# Substitutions in a minibinder against a RING-type E3 ubiquitin transferase

The binder covered a largely helical surface of a RING-type E3 ubiquitin transferase from Pentapetalae, where polar and basic side chains lay beside a stretch of aliphatic and aromatic ones. All structures and binding outcomes were computed, and none was measured.

Target sequence: MSPIVAPSAAAKQAEQLKQDGNNYFQKNRFAAAIDAYTEAITLCPNVPIYWTNRALCYRKRDEWTRVEEDCREAILLDHTSVKAHYMLGLALLQKEQYAEGVRELAKVRTLVSLNIYFPNLCMDPNFFATVAYSSSCSMFSSGPVMYYIAIMHYLLYVRCIS

Starting binder, 82 residues: SRELDRLFSEFASLAVRDIDDATLDEGIRERARRLADRVRNSSSVEERVDAMSELFFYALENPPDNEDELLAAHRRVLVAAA

Here is the predicted structure of the unmutated complex.
């Protein structure tokens, strides 16, 4: 007998599938993790964490358009998800959509309260583009290098105001 | 201050709670431990904030589902340090 209005069995199944996906992720079995998170989404599509966990898998596979899609779904469900805005920002920077990517990272900065410690005087997309260009010349690894560049942009951008 | 030191340490412990799991890759665990040590022990508030933010975003690379707790701890440090 399946619950219709209070799908506690489906919710328990979805949570178990998320845990299975987490275990696969920790073993670097990203294809299996994606399958587990996808099944969790099918059962309970309104849980933002299932989408952001699948986006993490796509990120490990350098599938940036799929990262963007899953992060946008997570944001529709929870506009305050730091993971979703962060990964969306990184995906947009990887796709060279610098203005939109910087806007997403500015939301992350506010959500994590870095704007309180380093008050926001400037979130300049040209600064991010300039630093990304300079750093990519010294590190030629597409996914992980751009990831570290985005983190360094975020930290450096916050600090240049102080 | 002692309050700020305590807040940094609380953040560091939360950030590595799930990352320090023996099922994770040794390289991941070693990096997390080094960042947590910088958060706990660096000589300047600025260096500790840098390490804390780096560790926060490093933790987001994994699916431990404690984002809300970690975010609250990160926020408490930054408010106190300002």

Initially, the binder's third and fourth helices lay against target Val82, Tyr86, Val112, Leu114 and Tyr117. The loop between them reached target Lys18 and Lys83, and an earlier loop met target Gln26. Each candidate was made from the best design so far and compared with it.

## Asp21 to arginine, Leu24 to aspartate

With arginine in place of Asp21 and aspartate in place of Leu24, the first candidate scored far above the starting design. Leu24 had simply rested against target Gln26. Asp24 kept that contact and added hydrogen bonds, one between the two backbones, plausibly a better match for a polar glutamine. Arg21 only grazed Gln26, whereas Asp21 had lacked a steady partner. Binder Glu67 lost its hydrogen bonds to the target backbone. Both substitutions were carried forward, their separate contributions unresolved.

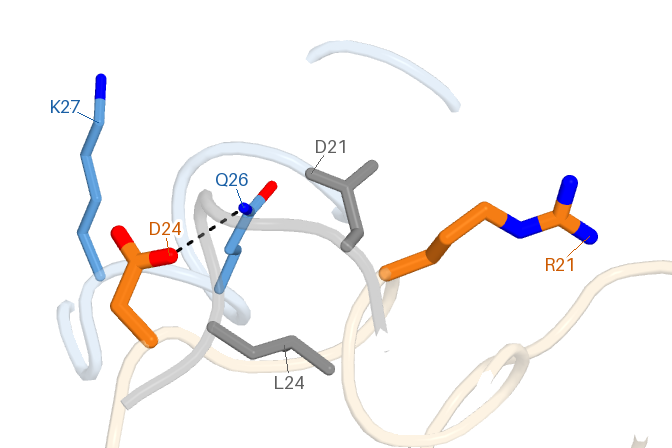
Arginine in place of Asp21 and aspartate in place of Leu24 near target Gln26 and Lys27, with old side chains gray, new ones orange and target residues blue. Only one of the repeated predictions is pictured each time, with dashes for its possible hydrogen bonds; the text goes by what most predictions agree on, which may be fewer bonds.

## Phe57 to valine

Valine in place of Phe57, in the third helix, scored below the best design so far. The ring had packed against target Tyr86, Val108 and Met152. Valine kept Tyr86 and met Tyr154 in a shifted pose, but lost the other two, probably being too short to span this hydrophobic patch.

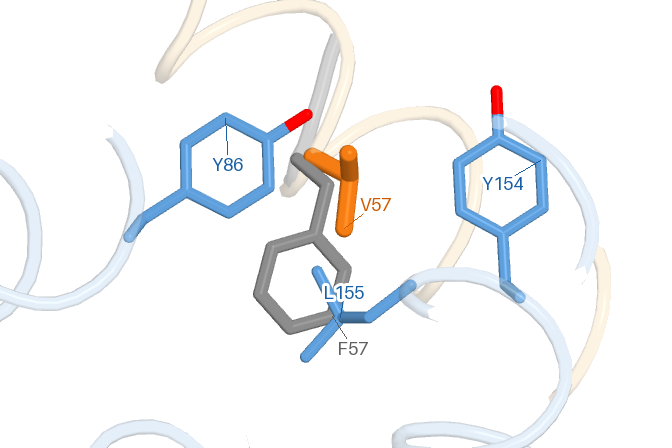
Valine in place of Phe57 near target Tyr86, Tyr154 and Leu155, with the old binder laid onto the new pose.

## Asp24 to alanine, Ile28 to tyrosine

A candidate carrying alanine in place of Asp24 and tyrosine in place of Ile28 also scored lower. Ala24 lost the hydrogen bonds to target Gln26, and the pose moved. In the second helix, Tyr28 hydrogen-bonded to target Lys60, which isoleucine had only brushed. The new bond may not have offset those lost, though neither substitution was tried alone.

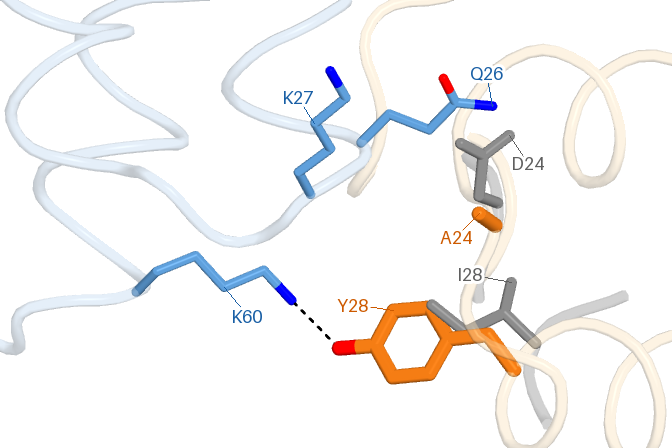
Alanine in place of Asp24 and tyrosine in place of Ile28, with target Gln26, Lys27 and Lys60.

## Asp24 to proline

Proline in place of Asp24 scored below the best design so far. It still lay against target Gln26 but formed no hydrogen bonds there. Proline has neither a backbone NH nor a polar side chain, and the result suggested that packing alone served this loop less well.

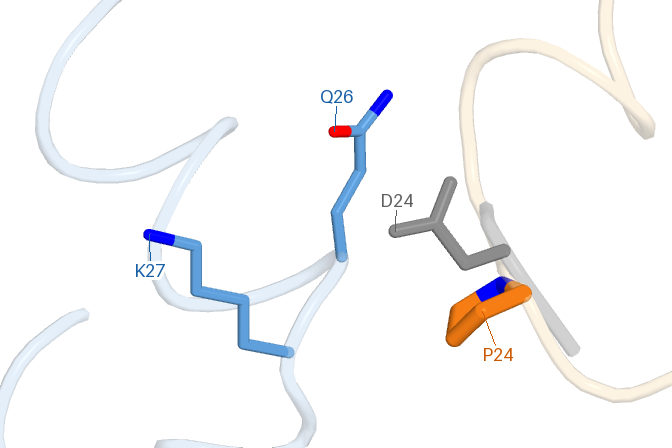
Proline in place of Asp24, with target Gln26 and Lys27.

## Arg21 to asparagine, Ala81 to histidine

The score fell with asparagine in place of Arg21 and histidine in place of Ala81. Position 21 remained at the fringe of target Gln26. Near the end of the fourth helix, Ala81 had sat against target Tyr117, whereas histidine found no stable contact and the pose changed. The larger ring may have fitted poorly, but its effect was not isolated.

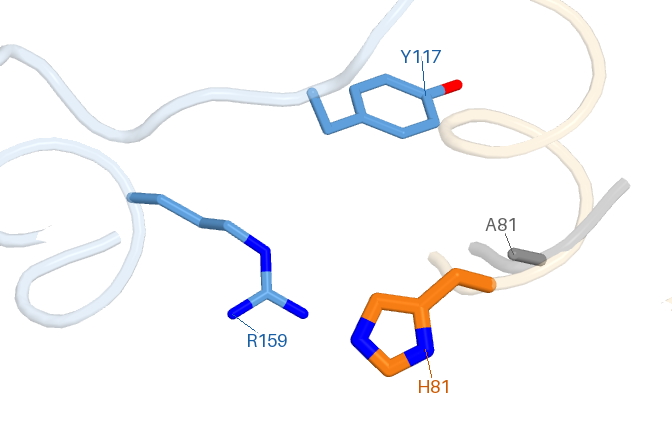
Histidine in place of Ala81, with target Tyr117 and Arg159.

## Arg21 to glutamine

Glutamine in place of Arg21 scored level with the best design so far, and arginine was retained. Both side chains only skimmed target Gln26 from the first helix, so a positive charge appeared unnecessary here.

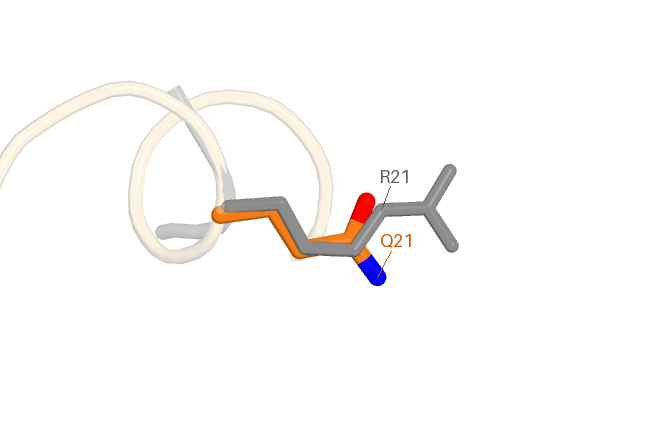
Glutamine in place of Arg21, with no target residue close enough to be drawn.

## Glu46 to tyrosine

With tyrosine in place of Glu46, the candidate scored below the best design so far. The glutamate, in the third helix, had made marginal contact with target Tyr117, while tyrosine packed against target Leu121 and Phe127. These added hydrophobic contacts did not explain the decline.

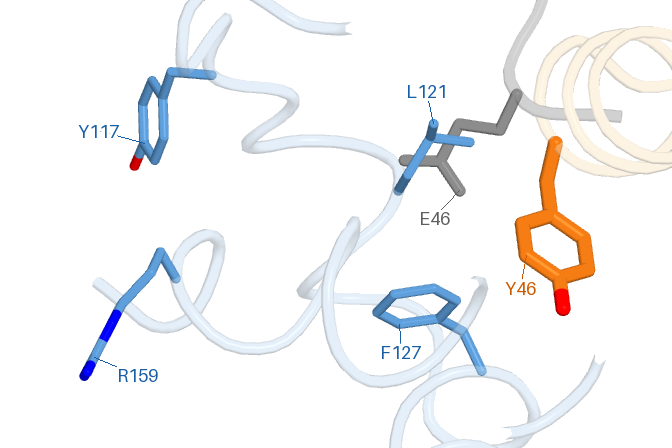
Tyrosine in place of Glu46, with target Tyr117, Leu121, Phe127 and Arg159.

## Ala22 to valine

Valine in place of Ala22 scored far below the best design so far. The alanine, in the first helix, had lightly touched target Phe25 and Gln26, and valine grazed only Gln26. The pose shifted, and binder Asp24 lost its packing and backbone hydrogen bond with Gln26. A larger side chain may have displaced the adjoining loop.

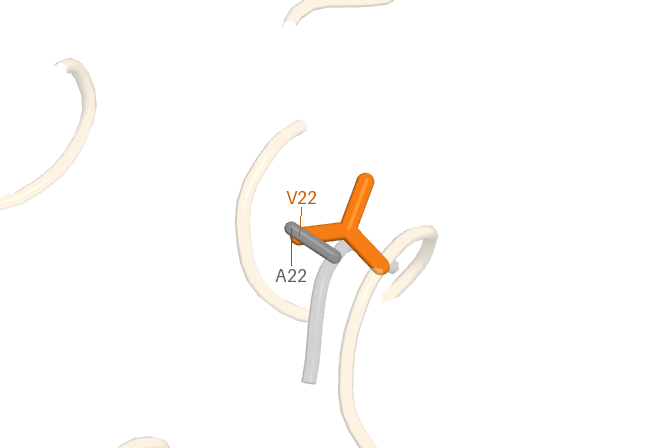
Valine in place of Ala22, with no target residue near enough to be drawn.

## Pro64 to isoleucine

Isoleucine in place of Pro64 scored above the best design so far and was carried forward. In the loop between the third and fourth helices, proline had packed against target Lys83, whereas isoleucine only brushed Lys83 and Ile49. Elsewhere, binder Phe57 gained contact with target Val112, Glu61 with target Arg59, and Arg75 with the backbone of target Leu111, although binder Leu60 left target Tyr86. The benefit was perhaps indirect, with a less constrained loop letting the helices settle.

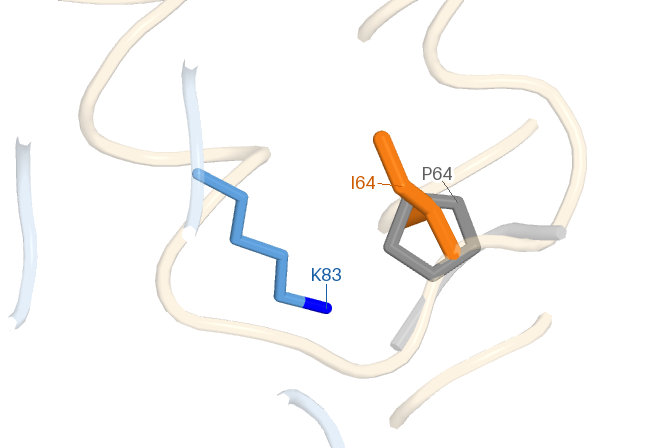
Isoleucine in place of Pro64, with target Lys83.

## Asp50 to alanine, Ile64 to proline

Combining alanine in place of Asp50 with proline in place of Ile64 gave a lower score. In a shifted pose, position 50 of the third helix exchanged target Tyr157 for Tyr148. Pro64 met target Asn22 and formed a backbone hydrogen bond with Lys83, but binder Glu61 no longer packed against target Arg59. Proline had already scored below isoleucine here, so the alanine's own effect remained uncertain.

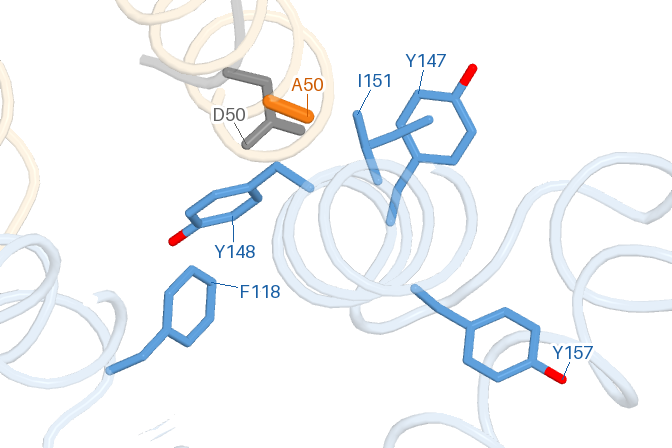
Alanine in place of Asp50, with target Phe118, Tyr147, Tyr148, Ile151 and Tyr157.

## Asp20 to glutamate

Glutamate in place of Asp20 left the score essentially unchanged and was not adopted. The aspartate, in the first helix, had scarcely reached target Gln26, and glutamate had no steady partner, consistent with a peripheral position.

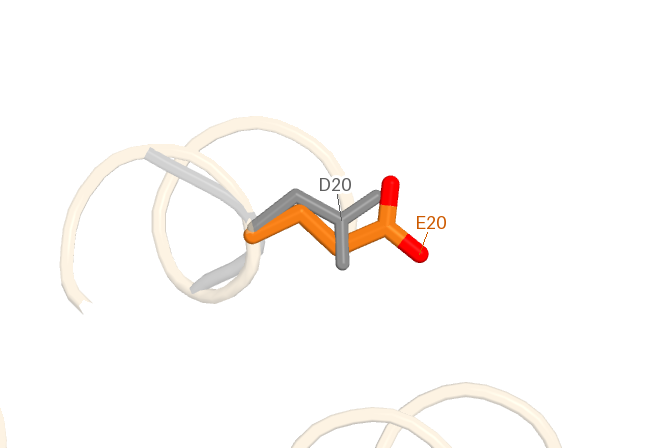
Glutamate in place of Asp20, with no target residue within drawing range.

## Ala22 to glutamate, Leu78 to serine

The candidate with glutamate in place of Ala22 and serine in place of Leu78 scored far lower. Glu22 gained a hydrogen bond to target Asn22, but binder Asp24 lost its backbone bond to target Gln26, as it had with valine at position 22. In the fourth helix, Leu78 had packed against target Ser113, Leu114 and Tyr117, a mostly nonpolar patch that the small, polar serine hardly reached. Either change could have been responsible.

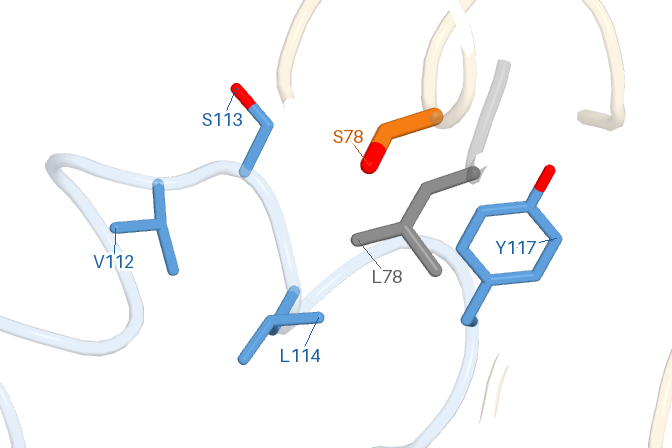
Serine in place of Leu78, with target Val112, Ser113, Leu114 and Tyr117.

## Phe56 to leucine, Arg75 to lysine

Leucine in place of Phe56, together with lysine in place of Arg75, scored on a par with the best design so far and was not kept. Leu56 retained target Val112 but lost Val82. Lys75 rested against target Ser113 without arginine's hydrogen bonds to that residue and the Leu111 backbone. Preserving hydrophobicity and charge may have sufficed despite these losses.

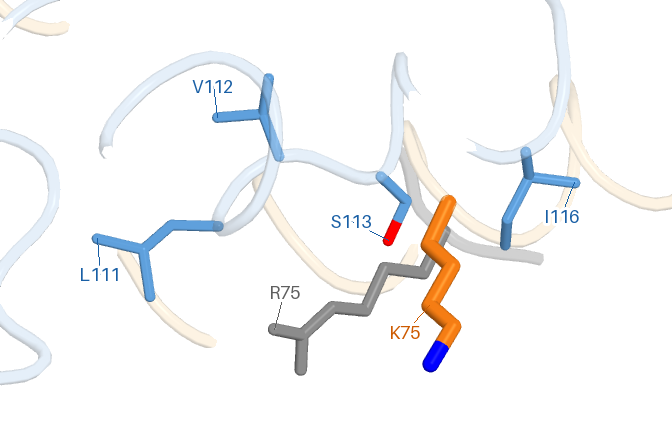
Lysine in place of Arg75, with target Leu111, Val112, Ser113 and Ile116.

## Glu67 to arginine, Leu78 to phenylalanine

Arginine in place of Glu67 and phenylalanine in place of Leu78, both in the fourth helix, scored far below the best design so far. Arg67 reached target Ile49 but put a positive charge beside target Lys83, where glutamate had packed. Phe78 kept target Leu114 and Tyr117 but lost Ser113, and binder His74 lost its hydrogen bond to the target Val112 backbone. Charge repulsion and excess bulk were both plausible causes and could not be separated.

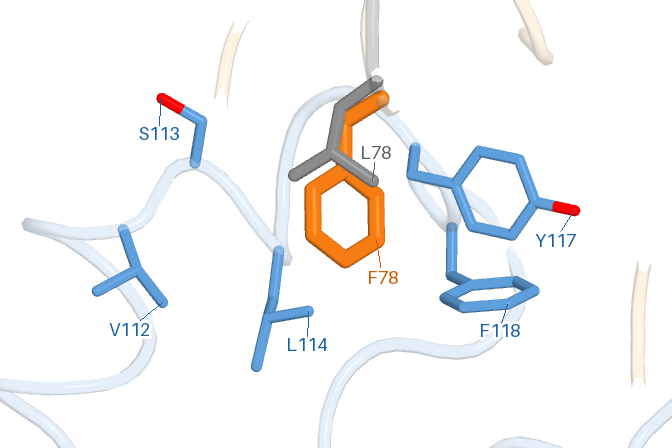
Phenylalanine in place of Leu78, with target Val112, Ser113, Leu114, Tyr117 and Phe118.

## Thr23 to leucine

Leucine in place of Thr23 scored below the best design so far. This loop position went from grazing target Gln26 to packing against it, while binder Asp24 lost its packing and a hydrogen bond there. Leucine apparently competed with its polar neighbor for the glutamine.

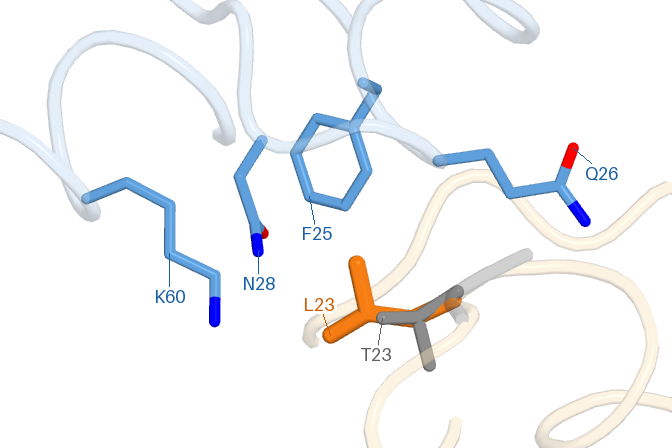
Leucine in place of Thr23, with target Phe25, Gln26, Asn28 and Lys60.

## The best design and what the target favors

The best design overall carried Arg21, Asp24 and Ile64. It scored far above the start, and its interface was predicted with confidence.

Final sequence: SRELDRLFSEFASLAVRDIDRATDDEGIRERARRLADRVRNSSSVEERVDAMSELFFYALENPIDNEDELLAAHRRVLVAAA

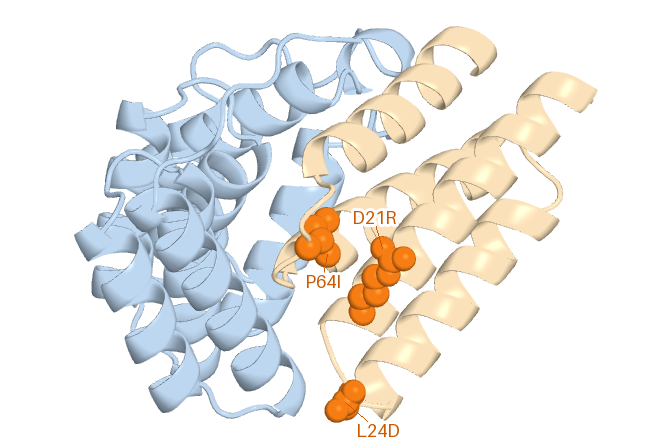
The final complex, with the target pale blue, the binder pale orange and side chains that differ from the start as orange spheres.

The predictions favored hydrogen bonding to target Gln26 through binder Asp24, with a small residue at position 22 and threonine rather than leucine at 23. They also favored a large hydrophobic side chain at binder position 57, against target Tyr86, Val108 and Val112, and isoleucine over proline at 64.

Binder Phe56, Leu71, His74, Leu78 and Ala81 covered the patch from target Val82 and Val112 to Tyr117, although the support for Leu78 and Ala81 came only from paired substitutions. Binder Glu61 and Asp65 formed modelled salt bridges with target Arg59 and Lys18, and neither was varied. Positions 20 and 21 tolerated the polar replacements tried singly.

The predictions argued against crowding the loop at target Gln26, shrinking binder Phe57 and placing tyrosine at position 46. More tentatively, they disfavored a positive charge beside target Lys83.